# A nanobody against a cytoplasmic protein from Desulfobacterales

The target is a small cytoplasmic protein from Desulfobacterales, possibly one domain of a longer chain.

Target sequence: MTANNDQDDIVIIPHNKLKPETLQALIEDFVGREGSDYGKVKFSFEEKMQQVRRKLRSGRAMITFDQKSQTCNIVSENDPRVKAALNPGK

Starting nanobody (VHH): QVQLQESGGGLVQAGGSLRLSCAASGYTISTLSMGWYRQAPGKEREFVAAIDDDGITDYADSVKGRFTISRDNAKNTVYLQMNSLKPEDTAVYYCAASRGILSFTYYWGQGTQVTVSS

The site spans helices, strands and loops. One target helix presents Q51, R54, K55, R57 and S58, with R60 just beyond, making a largely basic surface. Nearby, the target's F30, A61, I74 and V75 form a hydrophobic patch, and its V41 and F43 sit on a loop. The starting nanobody puts CDR2 against the basic surface, CDR3 against the patch and helix, and framework residues against the loop.

All structures and effects on binding here come from computation, with no experiment behind them. Numbering is sequential along each chain and follows no antibody scheme. Mutations are always in the binder, and each trial is compared with the baseline, the best design up to that point.

## The CDR2 face and the tip of CDR3

Trial 1 makes D58→E in CDR2, and predicted affinity falls. The aspartate packs against the target's S58. Glutamate keeps the charge and adds a methylene, but the variant cannot be placed with confidence, so why this small extension hurts is unclear. The starting design remains the baseline.

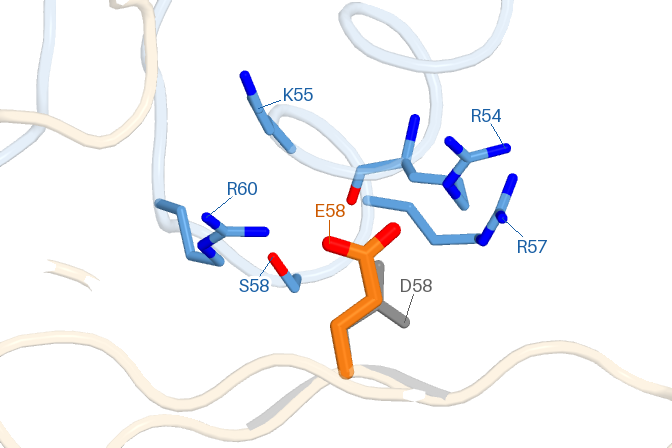
D58→E overlaid on the earlier pose near the target's R54, R57 and S58, with the old side chain gray, the new one orange and target residues blue. The close-ups each come from a single predicted structure, whose polar contacts are dashed; the text follows the consensus of the predictions, so the two can differ.

In trial 2, L102→R in CDR3 is computed to be strongly unfavorable. The leucine nestles against the target's F30, A61, I74 and V75, and the arginine variant has no reliable pose. Burying a long, charged side chain among these nonpolar groups is probably costly. Leucine stays.

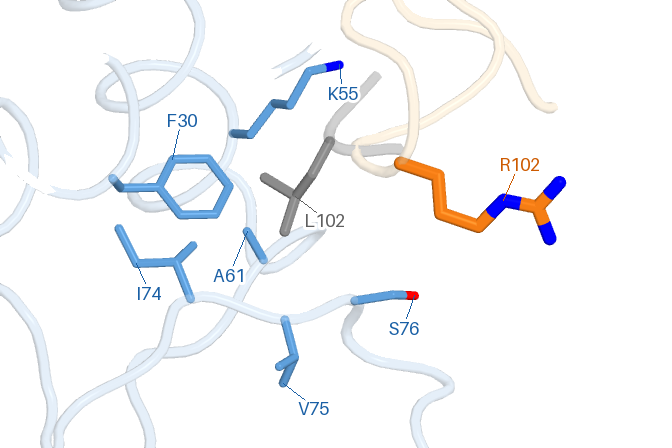
L102→R with the target's F30, A61, I74 and V75.

Trial 3, D52→V in CDR2, ranks about level with the baseline. The aspartate forms a salt bridge with the target's R60 but also lies near its like-charged E77. Valine gives up both and packs on the target's R54 and S58. Elsewhere, binder Y37 gains a hydrogen bond to target E47, binder A50 and D58 engage target R54, and binder D54 is no longer close to target E77. Gains and losses seem to cancel, and the mutation is not kept.

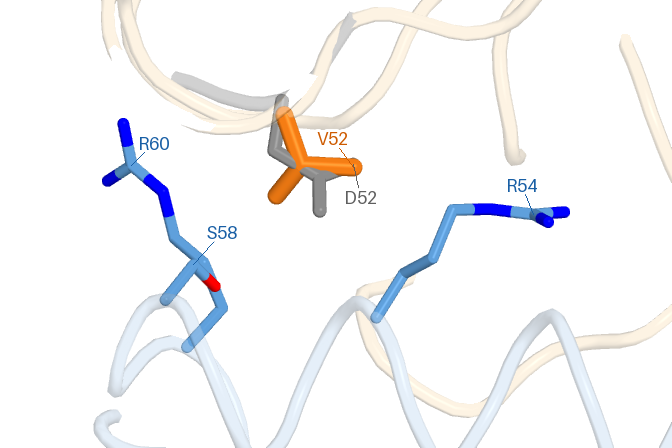
D52→V with the target's R54, S58 and R60.

With D52→Q in trial 4, predicted affinity is again essentially unchanged. Glutamine only grazes the target's S58 and R60, while binder L102 picks up target S76 and binder D54 again leaves the vicinity of target E77. Since both neutral replacements are tolerated, the original salt bridge may be worth little once the nearby repulsion is counted. The baseline keeps D52.

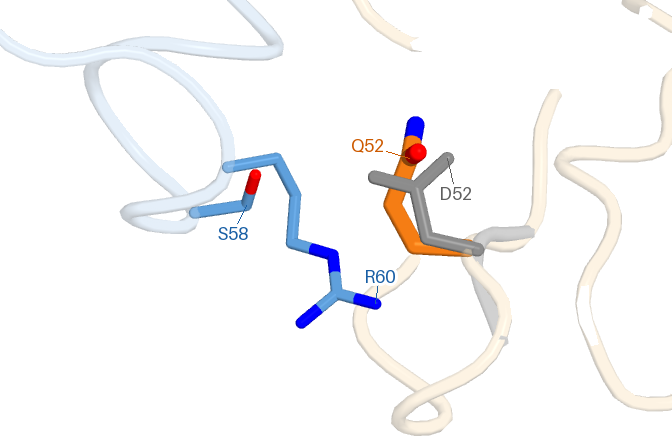
D52→Q with the target's S58 and R60.

Trial 5 introduces I101→Y in CDR3, which ranks far lower. The isoleucine packs on the target's R60 and S76 while its backbone hydrogen-bonds to the target's K55. No dependable pose emerges with tyrosine. Its larger ring may not fit with the backbone held in that position, and isoleucine is retained.

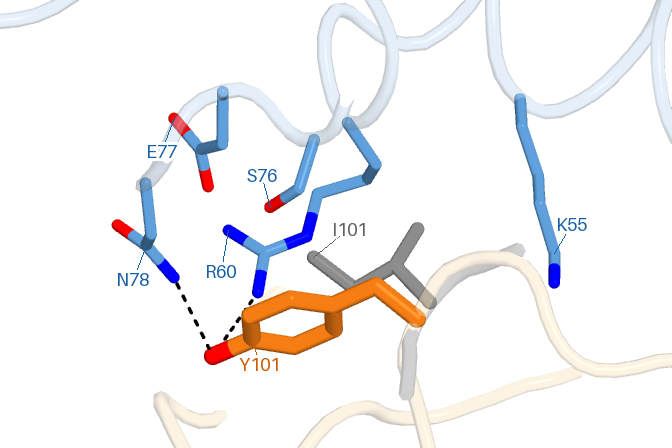
I101→Y with the target's K55, R60 and S76.

L102→M, in trial 6, is predicted to impair binding severely. Methionine is still hydrophobic, yet the model cannot settle where this variant sits. The patch around the target's F30 and V75 apparently needs more than a nonpolar side chain, perhaps the compact, branched shape of leucine. The baseline is unchanged.

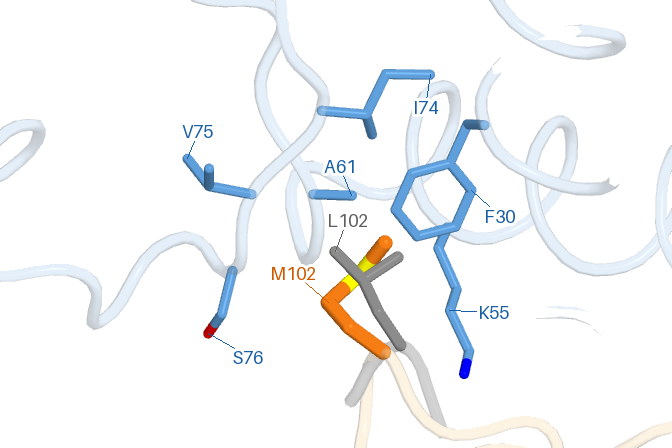
L102→M with the target's F30, A61, I74 and V75.

Trial 7 tries L102→F, and the modelled interaction gets weaker. The loss is smaller than with arginine or methionine, but leucine's packing around the target's F30 again gives way to an uncertain pose. Charged, flexible and aromatic replacements all fall short, suggesting a pocket that selects for shape. L102 is carried forward.

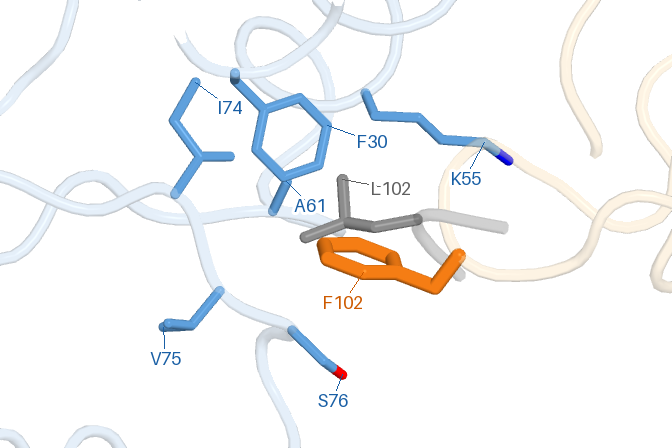
L102→F with the target's F30, A61, I74 and V75.

## Contacts along the basic helix

In trial 8, D52→F is computed to be favorable. In place of the aspartate's salt bridge, the ring packs across the target's R54, S58 and R60. Arginine offers a long aliphatic stem and a flat guanidinium group, both good partners for an aromatic ring. Binder Y37 also gains a hydrogen bond to target Q51, the backbone of binder S103 bonds to target K55, and binder L102 reaches target S76.

Binder D54 loses its proximity to target E77, but that also happens with valine and glutamine at 52, so the broader packing is the likelier source of the gain. The F52 design becomes the baseline.

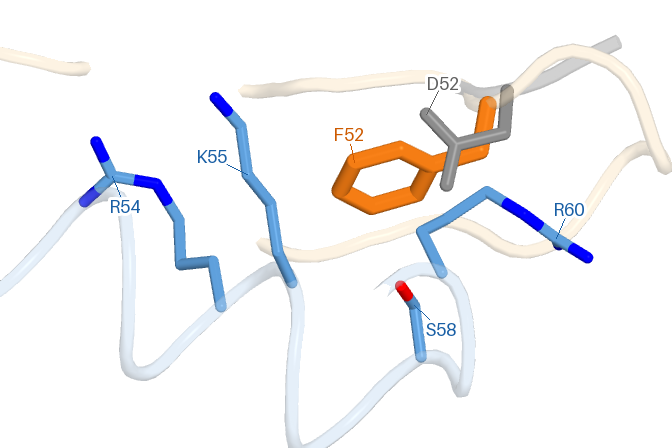
D52→F with the target's R54, K55, S58 and R60.

Trial 9 makes S103→A in CDR3, and predicted affinity falls sharply. Serine contacts the target's K55 through its backbone, which alanine also has, so the contacts do not explain why the variant lacks a credible pose. The hydroxyl might help shape the loop. Serine stays.

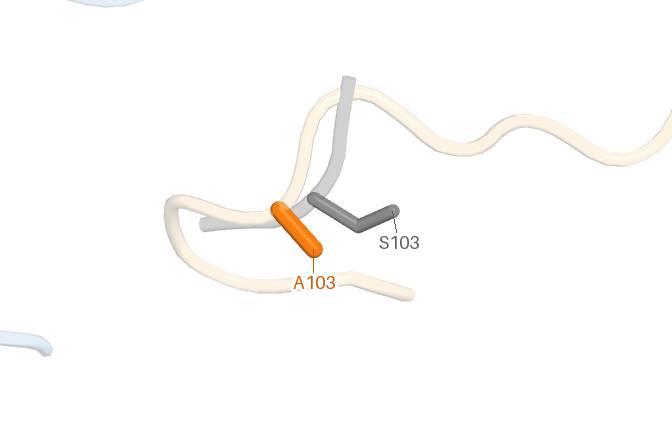
S103→A, with no target residue close enough to be drawn.

F52→E, in trial 10, ranks lower. Glutamate forms a salt bridge with the target's K55 and still packs on its R60, but gives up the ring's contacts with target R54 and S58. Binder S33 gains a hydrogen bond to target K55, and binder L102 touches target A61. However, binder I101 and S103 lose their backbone bonds to that lysine, and binder Y37 loses its bond to target Q51. The new pairing seems to draw the lysine away from CDR3, a poor exchange. F52 is retained.

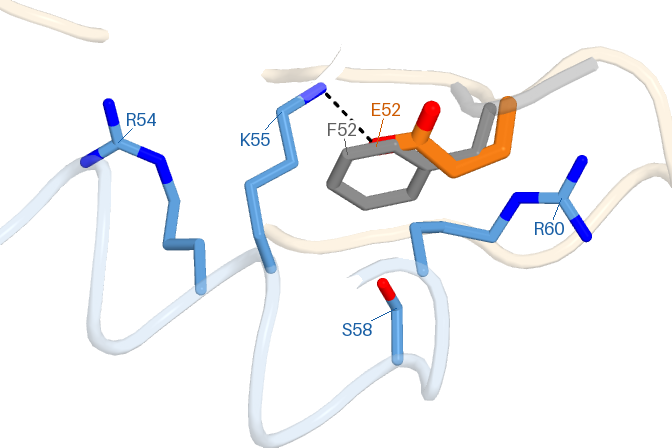
F52→E with the target's R54, K55, S58 and R60.

With F104→S in trial 11, the modelled interaction gets much weaker. This CDR3 ring lies among the target's F30, G35, K48, Q51 and V52, and the serine variant has no well-defined placement. A small polar side chain presumably leaves that space empty and removes an anchor. The phenylalanine stays.

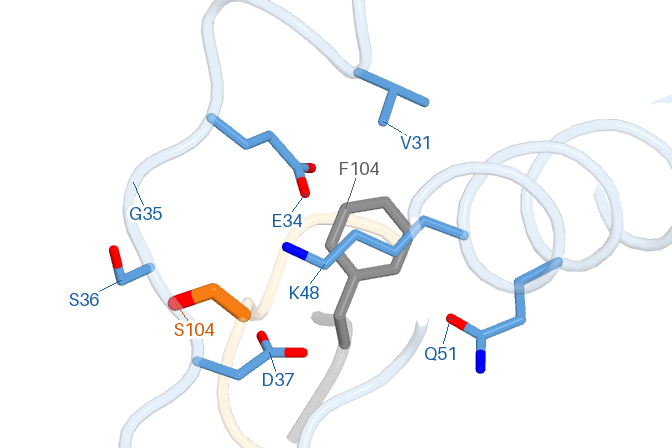
F104→S with the target's V31, E34, G35, K48 and Q51.

Trial 12, F52→L, is predicted to impair binding greatly. Leucine preserves hydrophobicity but lacks the flat face that lies across the target's R54, S58 and R60, and its pose is uncertain. This is consistent with a preference for a ring, although it does not explain why leucine fares so poorly when valine matches the original aspartate. The baseline keeps F52.

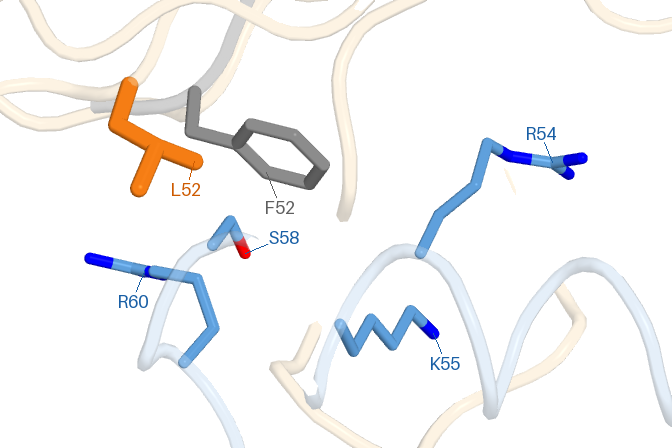
F52→L with the target's R54, K55, S58 and R60.

## The edges of the interface

Trial 13 combines D58→L with I101→Q, and the pair is computed to be highly unfavorable. In the current baseline, binder D58 packs on target R54 and forms a salt bridge with target R57, while binder I101 retains its contacts with target K55, R60 and S76. The variant gives no trustworthy pose. Either the lost charge or the polar replacement for isoleucine could be responsible, and the trial cannot separate them. Neither is kept.

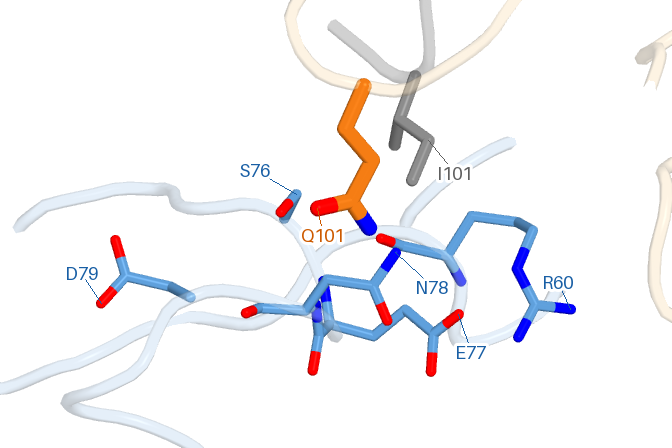
I101→Q overlaid on the earlier pose with the target's R60, S76 and E77.

In trial 14, S33→D in CDR1 makes predicted affinity rise. The serine, which hydrogen-bonds to the target's R60 in the starting design, has no steady contact in the current baseline. Aspartate packs against that arginine and forms a salt bridge with it, while binder D54 loses its own bridge to the same residue. Position 33 appears to be the better place for that charge, and this design becomes the baseline.

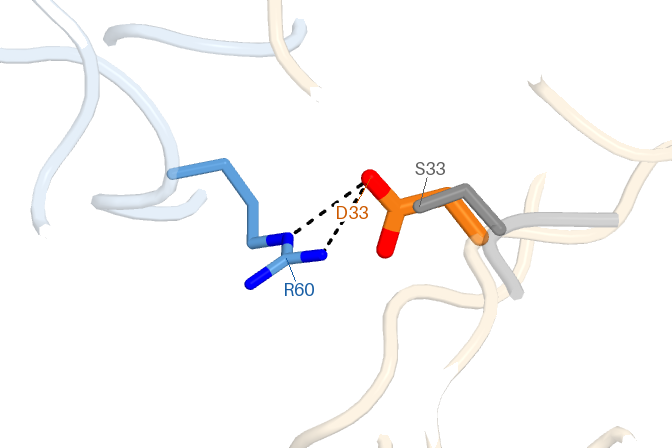
S33→D with the target's R60.

Trial 15 makes Y106→R in CDR3, which ranks much lower. Tyrosine packs on the target's F43 and Q51 and also hydrogen-bonds to that glutamine. The arginine variant cannot be positioned reliably. It probably loses the ring's fit, and it adds positive charge near an already basic helix. Tyrosine stays.

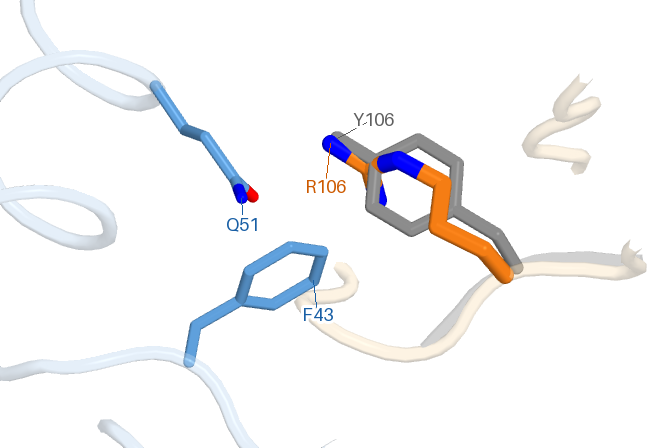
Y106→R with the target's F43 and Q51.

Trial 16 pairs D54→S with D58→E in CDR2, and the modelled interaction gets stronger. At binder position 54, serine only brushes the target's S58, as aspartate does. Binder E58 preserves the packing on target R54 and the salt bridge with target R57, and binder T105 gains contact with target D37.

Shedding a charge that no longer has a partner may help, as may glutamate's longer reach, but neither mutation is tested alone on this baseline. D58→E by itself is computed to be unfavorable in trial 1, so its effect may depend on the surrounding residues. Both mutations are carried forward.

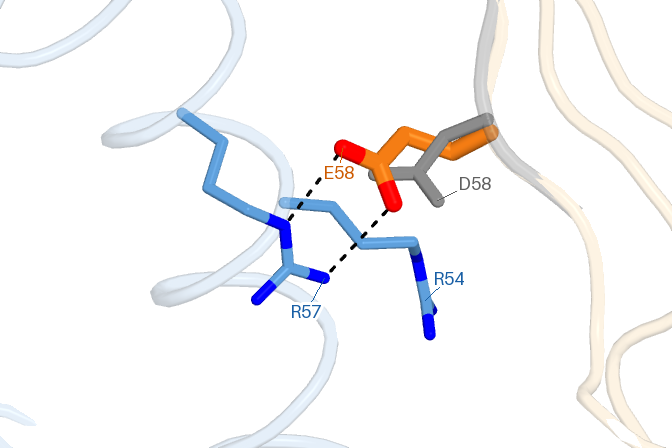
D58→E with the target's R54 and R57.

## What the target wants from a binder

The best design overall carries S33→D, D52→F, D54→S and D58→E. It ranks far higher than the start, and its predicted interface is moderately confident.

Final nanobody: QVQLQESGGGLVQAGGSLRLSCAASGYTISTLDMGWYRQAPGKEREFVAAIFDSGITEYADSVKGRFTISRDNAKNTVYLQMNSLKPEDTAVYYCAASRGILSFTYYWGQGTQVTVSS

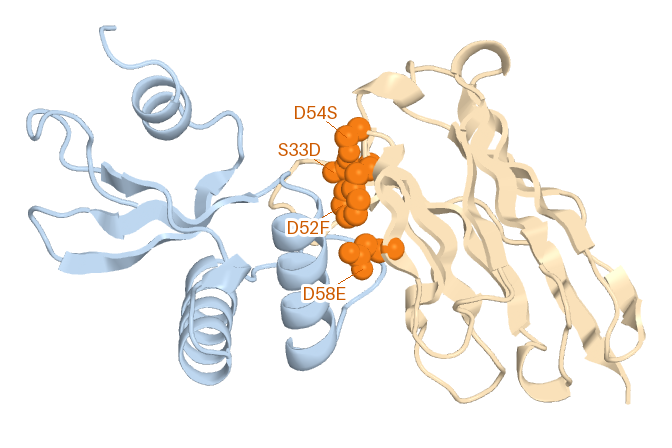
The final complex, with the target pale blue, the binder pale orange and side chains that differ from the start as orange spheres.

The predictions favor keeping the CDR3 core intact. That means isoleucine at binder position 101, leucine at 102 against the target's F30 and V75, serine at 103, phenylalanine at 104 and tyrosine at 106 beside the target's F43 and Q51. The backbone at 101 and 103 should remain free to bond to the target's K55. The binder's framework residues Y37, R45, F47 and W108 add contacts with the target's loop and helix, though none is varied here.

On the basic surface, the predictions favor an aromatic ring at binder position 52, with acidic residues around it: aspartate at 33 for the target's R60, and an acid at 58 for its R57. Glutamate at 58 is supported only in the final combination, alongside serine at 54.

They disfavor charge in the hydrophobic patch, a small polar residue at 104, arginine at 106, and an acid at 52 that competes for the target's K55. Even conservative swaps at 102 and 103 are computed to be costly, so fit appears to matter here as much as chemical class.